# Mutating a minibinder against a bacterial thioesterase

The target is a bacterial thioesterase: MKITPKKINAFMLFKLPLGYLSGMRVKELDNQKCVVTIKHRWMNQNPFNSMFWAAQGMAAEMSTGVLVMQAIENSKKKVSMLVTHQDGNFFKKATGKIVFTCNNGNEIKDAIEKSAETKEGQVVNLVAEGVNSDGVVVSNFTFQWSLKVKS

The starting minibinder, and first parent sequence: SREKLIEELQFTRMLIATVKELIKITKALIKANEGGNPEILKILKDILEILQQIDETLKDLEEDIEAELAAQ

Backbone model:
Amino acid sequence: MKITPKKINAFMLFKLPLGYLSGMRVKELDNQKCVVTIKHRWMNQNPFNSMFWAAQGMAAEMSTGVLVMQAIENSKKKVSMLVTHQDGNFFKKATGKIVFTCNNGNEIKDAIEKSAETKEGQVVNLVAEGVNSDGVVVSNFTFQWSLKVKS
Amino acid sequence: SREKLIEELQFTRMLIATVKELIKITKALIKANEGGNPEILKILKDILEILQQIDETLKDLEEDIEAELAAQ
């Protein structure tokens, strides 16, 4: 499957409706970077008139997971993938449109290659930073991905 | 398979028609609530925006399926 933002967003509507209905959208994708946007709205609000923390975490995780899925597809290998740990920091209320960006595509590619060579699982830590329309970092997340080449 | 693509296209078109009707209803509710409770109006506008995005996503999917069928 060639992975594009439009195809991922269509998959999200049917296979991860929580993400789609919360307003999470993949906007940009290249070999190194994935950009996911999510706008504060009624469906993803907390009771304090800002975005629920889990909606932020979900969008952040998606920006890392899309890069993992793309790297696996490009490797043409069967690779298992699992998030084994997550860490998040919240600096400001998340209002308006928040843009989550992960730039760790090369680290993922390297982990898959190393797993293929060693026949062992590899761990990669992927960072997603959430920025509002004023350019202010409102949150950041680190997701630990375990990747193992099966074939 | 061609058969599965045709089934997916029919289902996608059914969803597009359904979402179009929901958009019409939501727009009518927004108009009926102009000048009313601003929180209700905000919820309705948020719902409309999501429905419009679903419509766009489904139409993109419809085009992709049509292109795949035409290539066979």

All structures and binding outcomes here are computational estimates, and none has been measured.

## The second helix against target Y20 and F14

What happens when the binder takes Q53R and I54M together? Computed binding goes down sharply. In the parent sequence, Q53 hydrogen-bonds to target R25, and I54 rests against target L13 and Y20. The mutant cannot be placed reliably, so its contacts are unknown. Arginine may be repelled by target R25, but neither mutation can be singled out.

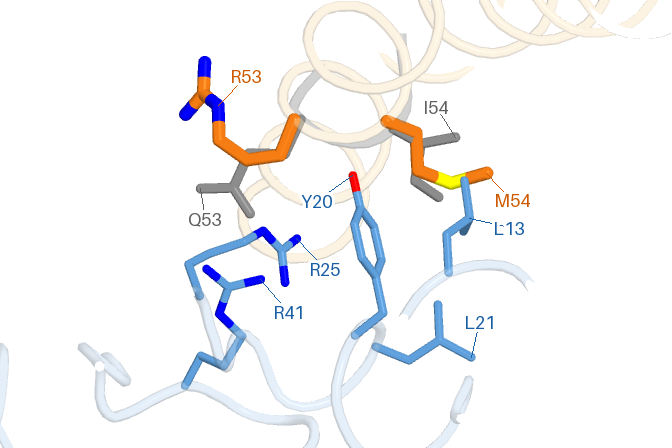
Q53R and I54M near target L13, Y20, R25 and R41, with old side chains gray, new ones orange and target residues blue. These views use one predicted model apiece and draw its polar contacts as dashes; the description keeps to bonds found in a majority of the models.

How does Q53V with L58Q compare with the parent sequence? Computed binding again goes far down, and the binding position is uncertain. Valine cannot make glutamine's hydrogen bond to target R25, while Q58 puts a polar group where leucine lay against target L13 and F14. Either could be costly.

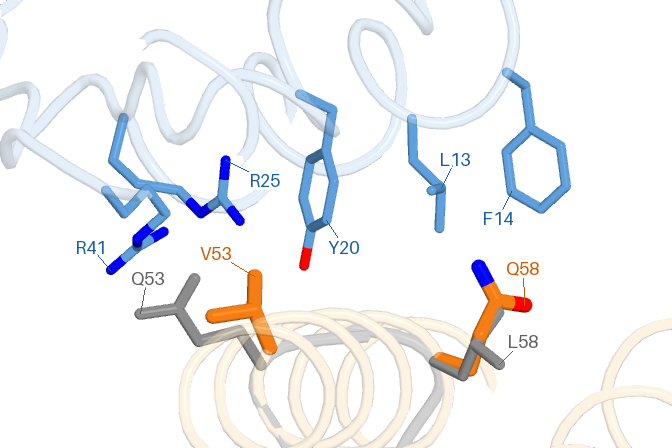
Q53V and L58Q laid onto the parent's pose, near target L13, F14, Y20 and R25.

## The flanks, near target K6, F14 and R41

What do I50F and D60G do? They send computed binding down. Originally I50 touches target R41, and D60 touches target K6. Phenylalanine adds bulk and glycine tends to loosen a helix, but without a dependable model of the complex, these explanations are guesses.

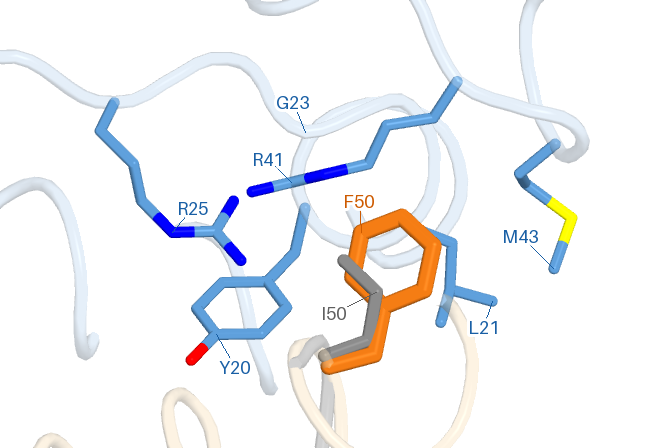
I50F near target Y20, R25, R41 and M43.

Suppose the binder takes F11W and D60I instead? Computed binding goes down. Binder W11 lies against target F14, which phenylalanine only grazed, and I60 still touches target K6. The contacts do not explain the decline, though removing a negative charge beside that lysine may matter.

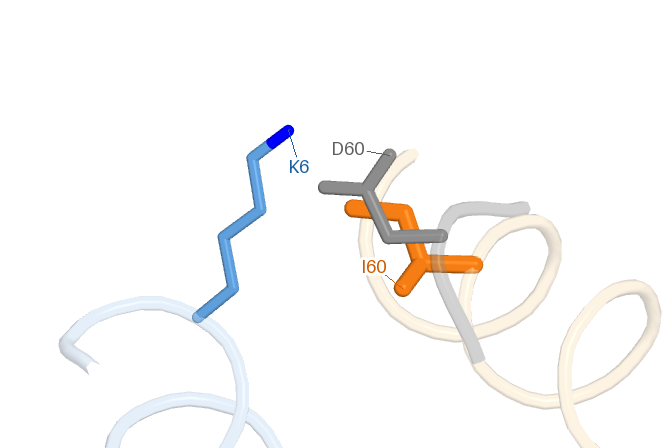
D60I beside target K6.

What about F11I with D46E? Computed binding is about level, and the parent sequence stays. Binder I11 has no lasting contact with the target. E46 keeps aspartate's contact with target R41 and its hydrogen bond to the target W42 backbone, but stops packing against W42. Binder T57 also reaches target L13.

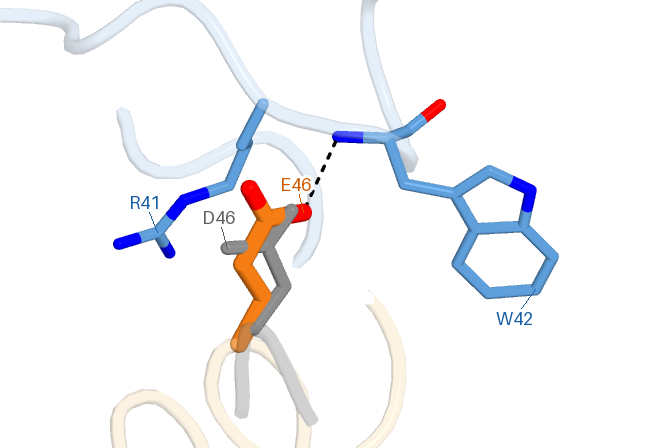
D46E beside target R41 and W42.

## The center, around target Y20 and R25

How does a mutant with Q53D and T57L fare? Its computed binding goes down. D53 gains salt bridges to target R25 and R41. L57 meets target N9, A10 and Y20, but lacks the hydroxyl with which threonine can hydrogen-bond to Y20. Binder I50, I54 and L58 also lose contacts, and together these losses may outweigh the charge pairing.

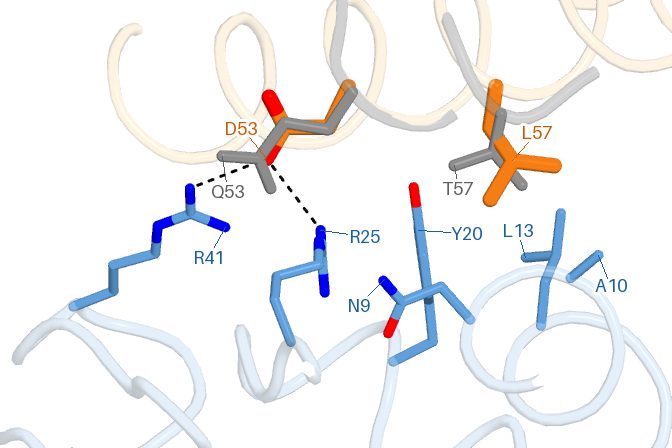
Q53D and T57L near target N9, A10, Y20, R25 and R41.

What does Q53E do alone? Computed binding goes up, and this mutant becomes the parent sequence. Glutamate keeps the hydrogen bond from its backbone to target Y20, and replaces glutamine's hydrogen bond to target R25 with salt bridges to R25 and R41. Binder I50 also reaches target M43. A negative charge with glutamine's reach appears to suit these arginines.

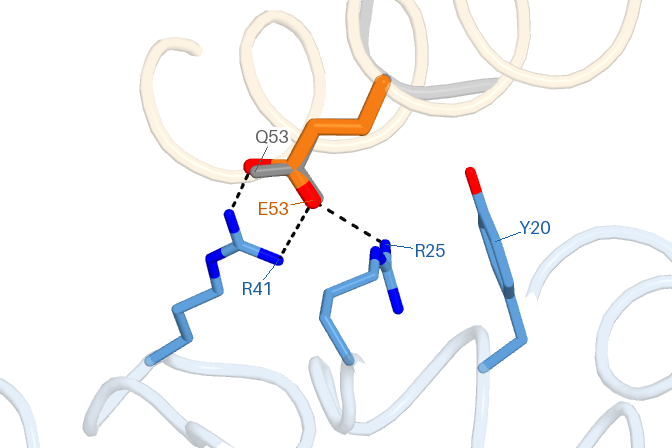
Q53E beside target Y20, R25 and R41.

With E53 in place, what follows from I54E? Computed binding goes steeply down. Like isoleucine, E54 touches target L13 and Y20, and it adds contact with A10 and a side-chain hydrogen bond to Y20. But the binder shifts: its first helix gains contacts with target K7 and F11, while its D46 loses hold of target R41 and W42. A charge is probably hard to accommodate on this hydrophobic patch.

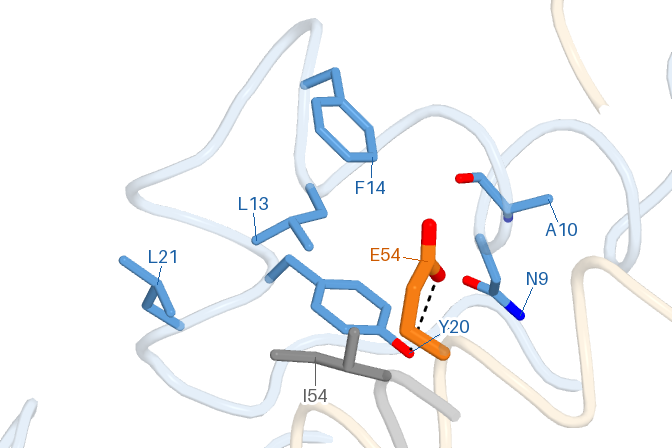
I54E among target A10, L13, F14 and Y20.

## The target's W42 loop and nearby arginines

What is the effect of K42Y with E49D? Computed binding goes up, and both mutations join the parent sequence. Where lysine only brushed the loop, binder Y42 lies against target W42 and hydrogen-bonds to its backbone. The shorter D49 gives up salt bridges to target K39 and R41, while binder D46 gains a salt bridge to R41 and a hydrogen bond to the target M43 backbone. Tyrosine is a plausible contributor, but neither mutation is tested alone.

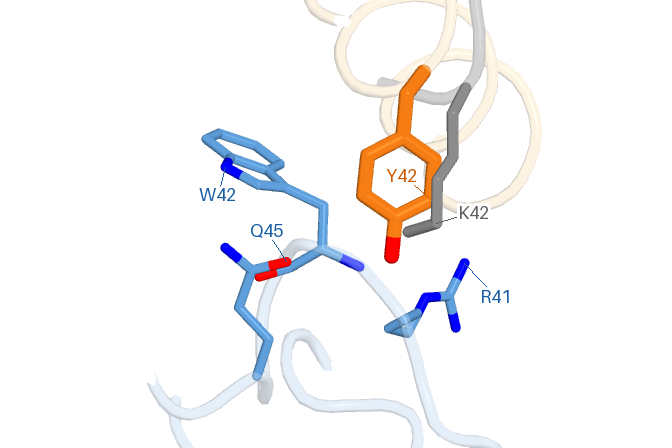
Binder K42Y beside target R41, W42 and Q45.

How does this parent sequence respond to E53Y? Computed binding goes down. Tyrosine rests against target R25 and keeps the backbone hydrogen bond to target Y20, but glutamate's salt bridges disappear. Binder L58 also leaves target L13 and F14. A new pairing of binder D49 with target R41 apparently cannot compensate.

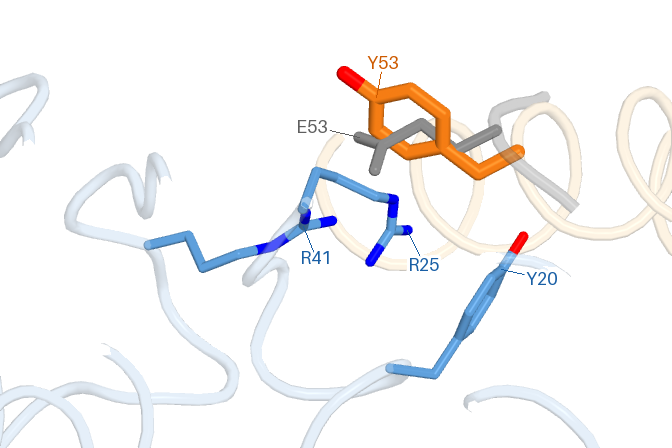
E53Y beside target Y20, R25 and R41.

## Along the target helix from K6 to F14

What happens with D49Q and L58M? The pair takes computed binding down. Q49 only skims target K39 and R41, as aspartate did, and M58 meets target L13 and F14, as leucine did. These unchanged contacts leave the loss unexplained.

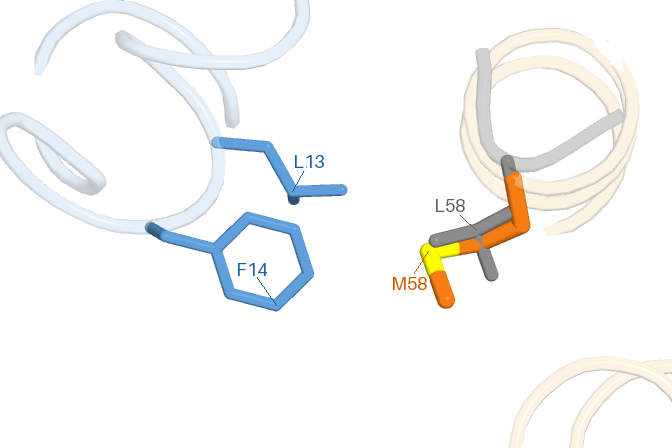
L58M beside target L13 and F14.

What does T57F do? Computed binding goes down by a wide margin. The ring touches target N9, A10 and L13, but threonine's packing and hydrogen bond with target Y20 vanish, as do the backbone hydrogen bonds from binder E53 and I54 to Y20. Its bulk likely disrupts this network, at a cost that new salt bridges from binder D49 and D60 do not repay.

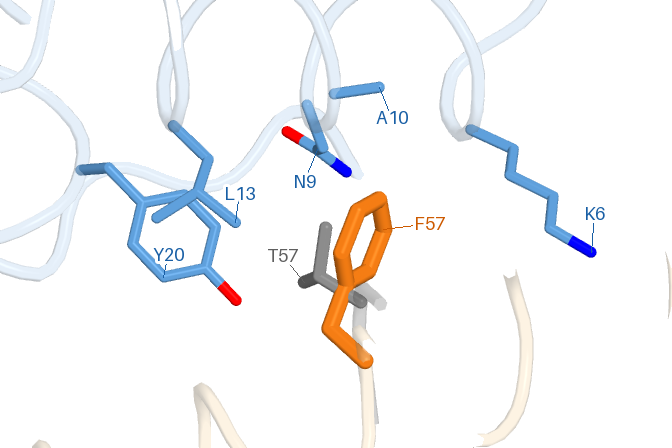
T57F near target N9, A10, L13 and Y20.

Farther along the binder's second helix, what comes of D64M? Computed binding goes up, and M64 enters the parent sequence. Aspartate had no consistent partner, whereas methionine lies against target K6 and K7, perhaps along their hydrocarbon stems. Binder D60 gains a salt bridge to target K6, and binder L61 reaches target A10. Extending the interface probably explains the gain.

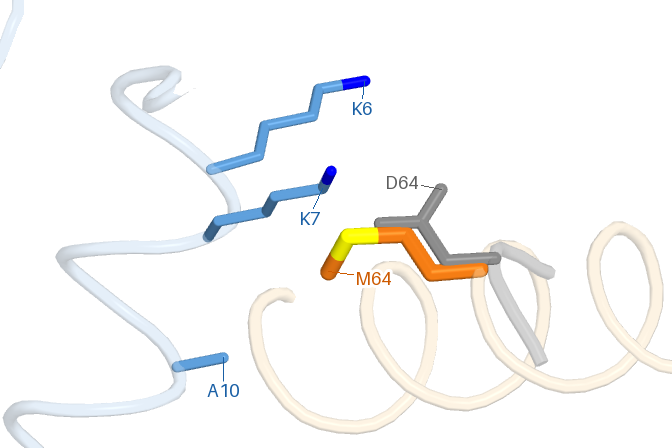
D64M beside target K6, K7 and A10.

How does T57N compare with this parent sequence? Computed binding goes down sharply. Asparagine still touches and hydrogen-bonds to target Y20, but loses threonine's contact with target A10. Leucine and phenylalanine kept A10 and lost the hydrogen bond, which suggests that compact threonine fits because it supplies both.

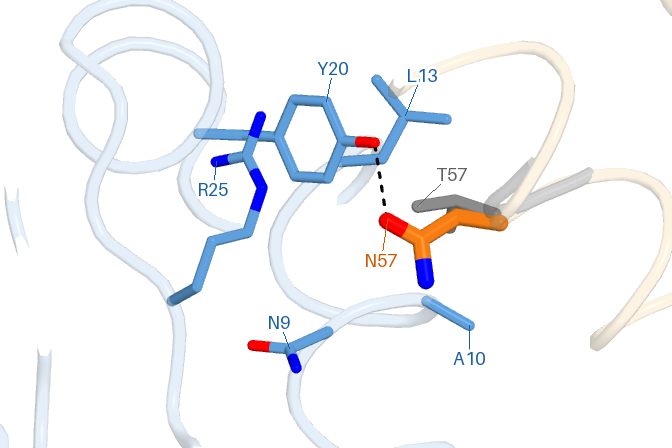
T57N near target N9, A10, L13 and Y20.

## Outside the contact surface

What does Q10N do in the binder's first helix? Computed binding hardly moves, and the mutation is not kept. Neither side chain makes lasting contact with the target, so shortening it presumably changes little.

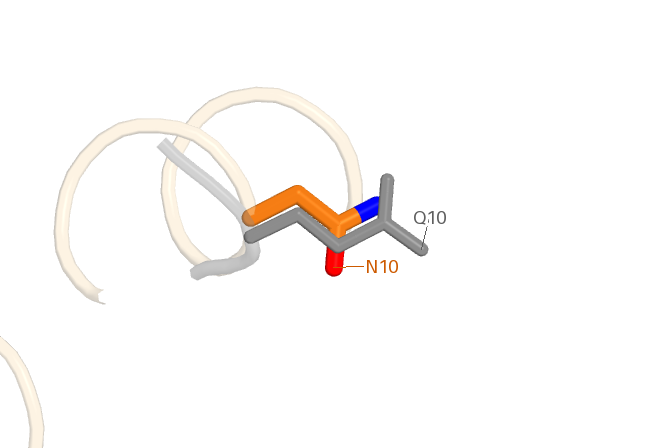
Binder Q10N, with no target residue close enough to draw.

And P38G, in the second helix? It leaves computed binding essentially unchanged, so the parent sequence stands. Glycine allows more backbone freedom than proline, but neither engages the target consistently here.

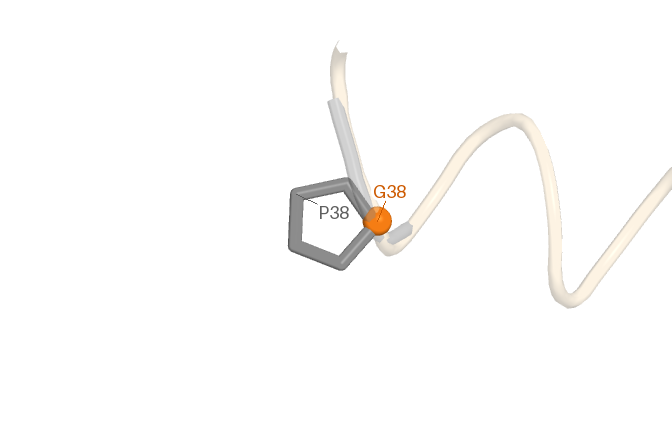
Binder P38G, with no target residue near enough to show.

## The whole interface

The best design carries K42Y, E49D, Q53E and D64M. Its computed binding is far above that of the start, and its interface is predicted with confidence.

Its sequence: SREKLIEELQFTRMLIATVKELIKITKALIKANEGGNPEILYILKDILDILQEIDETLKDLEEMIEAELAAQ

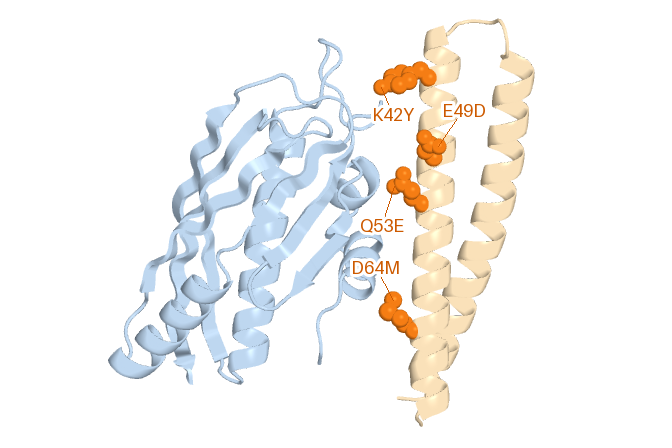
The final complex, with the target pale blue, the binder pale orange and side chains that differ from the start as orange spheres.

The predictions favor a binder whose second helix carries most of the interface. At its center, they favor glutamate at 53 for target R25 and R41, and threonine at 57 to touch target A10 while hydrogen-bonding to Y20. Hydrophobic binder residues I54, L58 and L61, with L15 from the first helix, cover the patch formed by target A10, L13, F14 and Y20.

At the target's R41 to M43 loop, the favored design uses an aromatic hydrogen-bond donor at 42 (tested only alongside D49), an acid at 46, and isoleucines at 43, 47 and 50. At the other end, aspartate at 60 and methionine at 64 suit the surface formed by target K6 and K7.

The predictions argue against a negative charge at 54, losing the acid at 53, or replacing T57 with a side chain that does only part of its job. Replacements at 58 and 60 also accompany lower computed binding, though always paired with another mutation. Added contacts are not favored when they come at the expense of those to target Y20 or the W42 loop.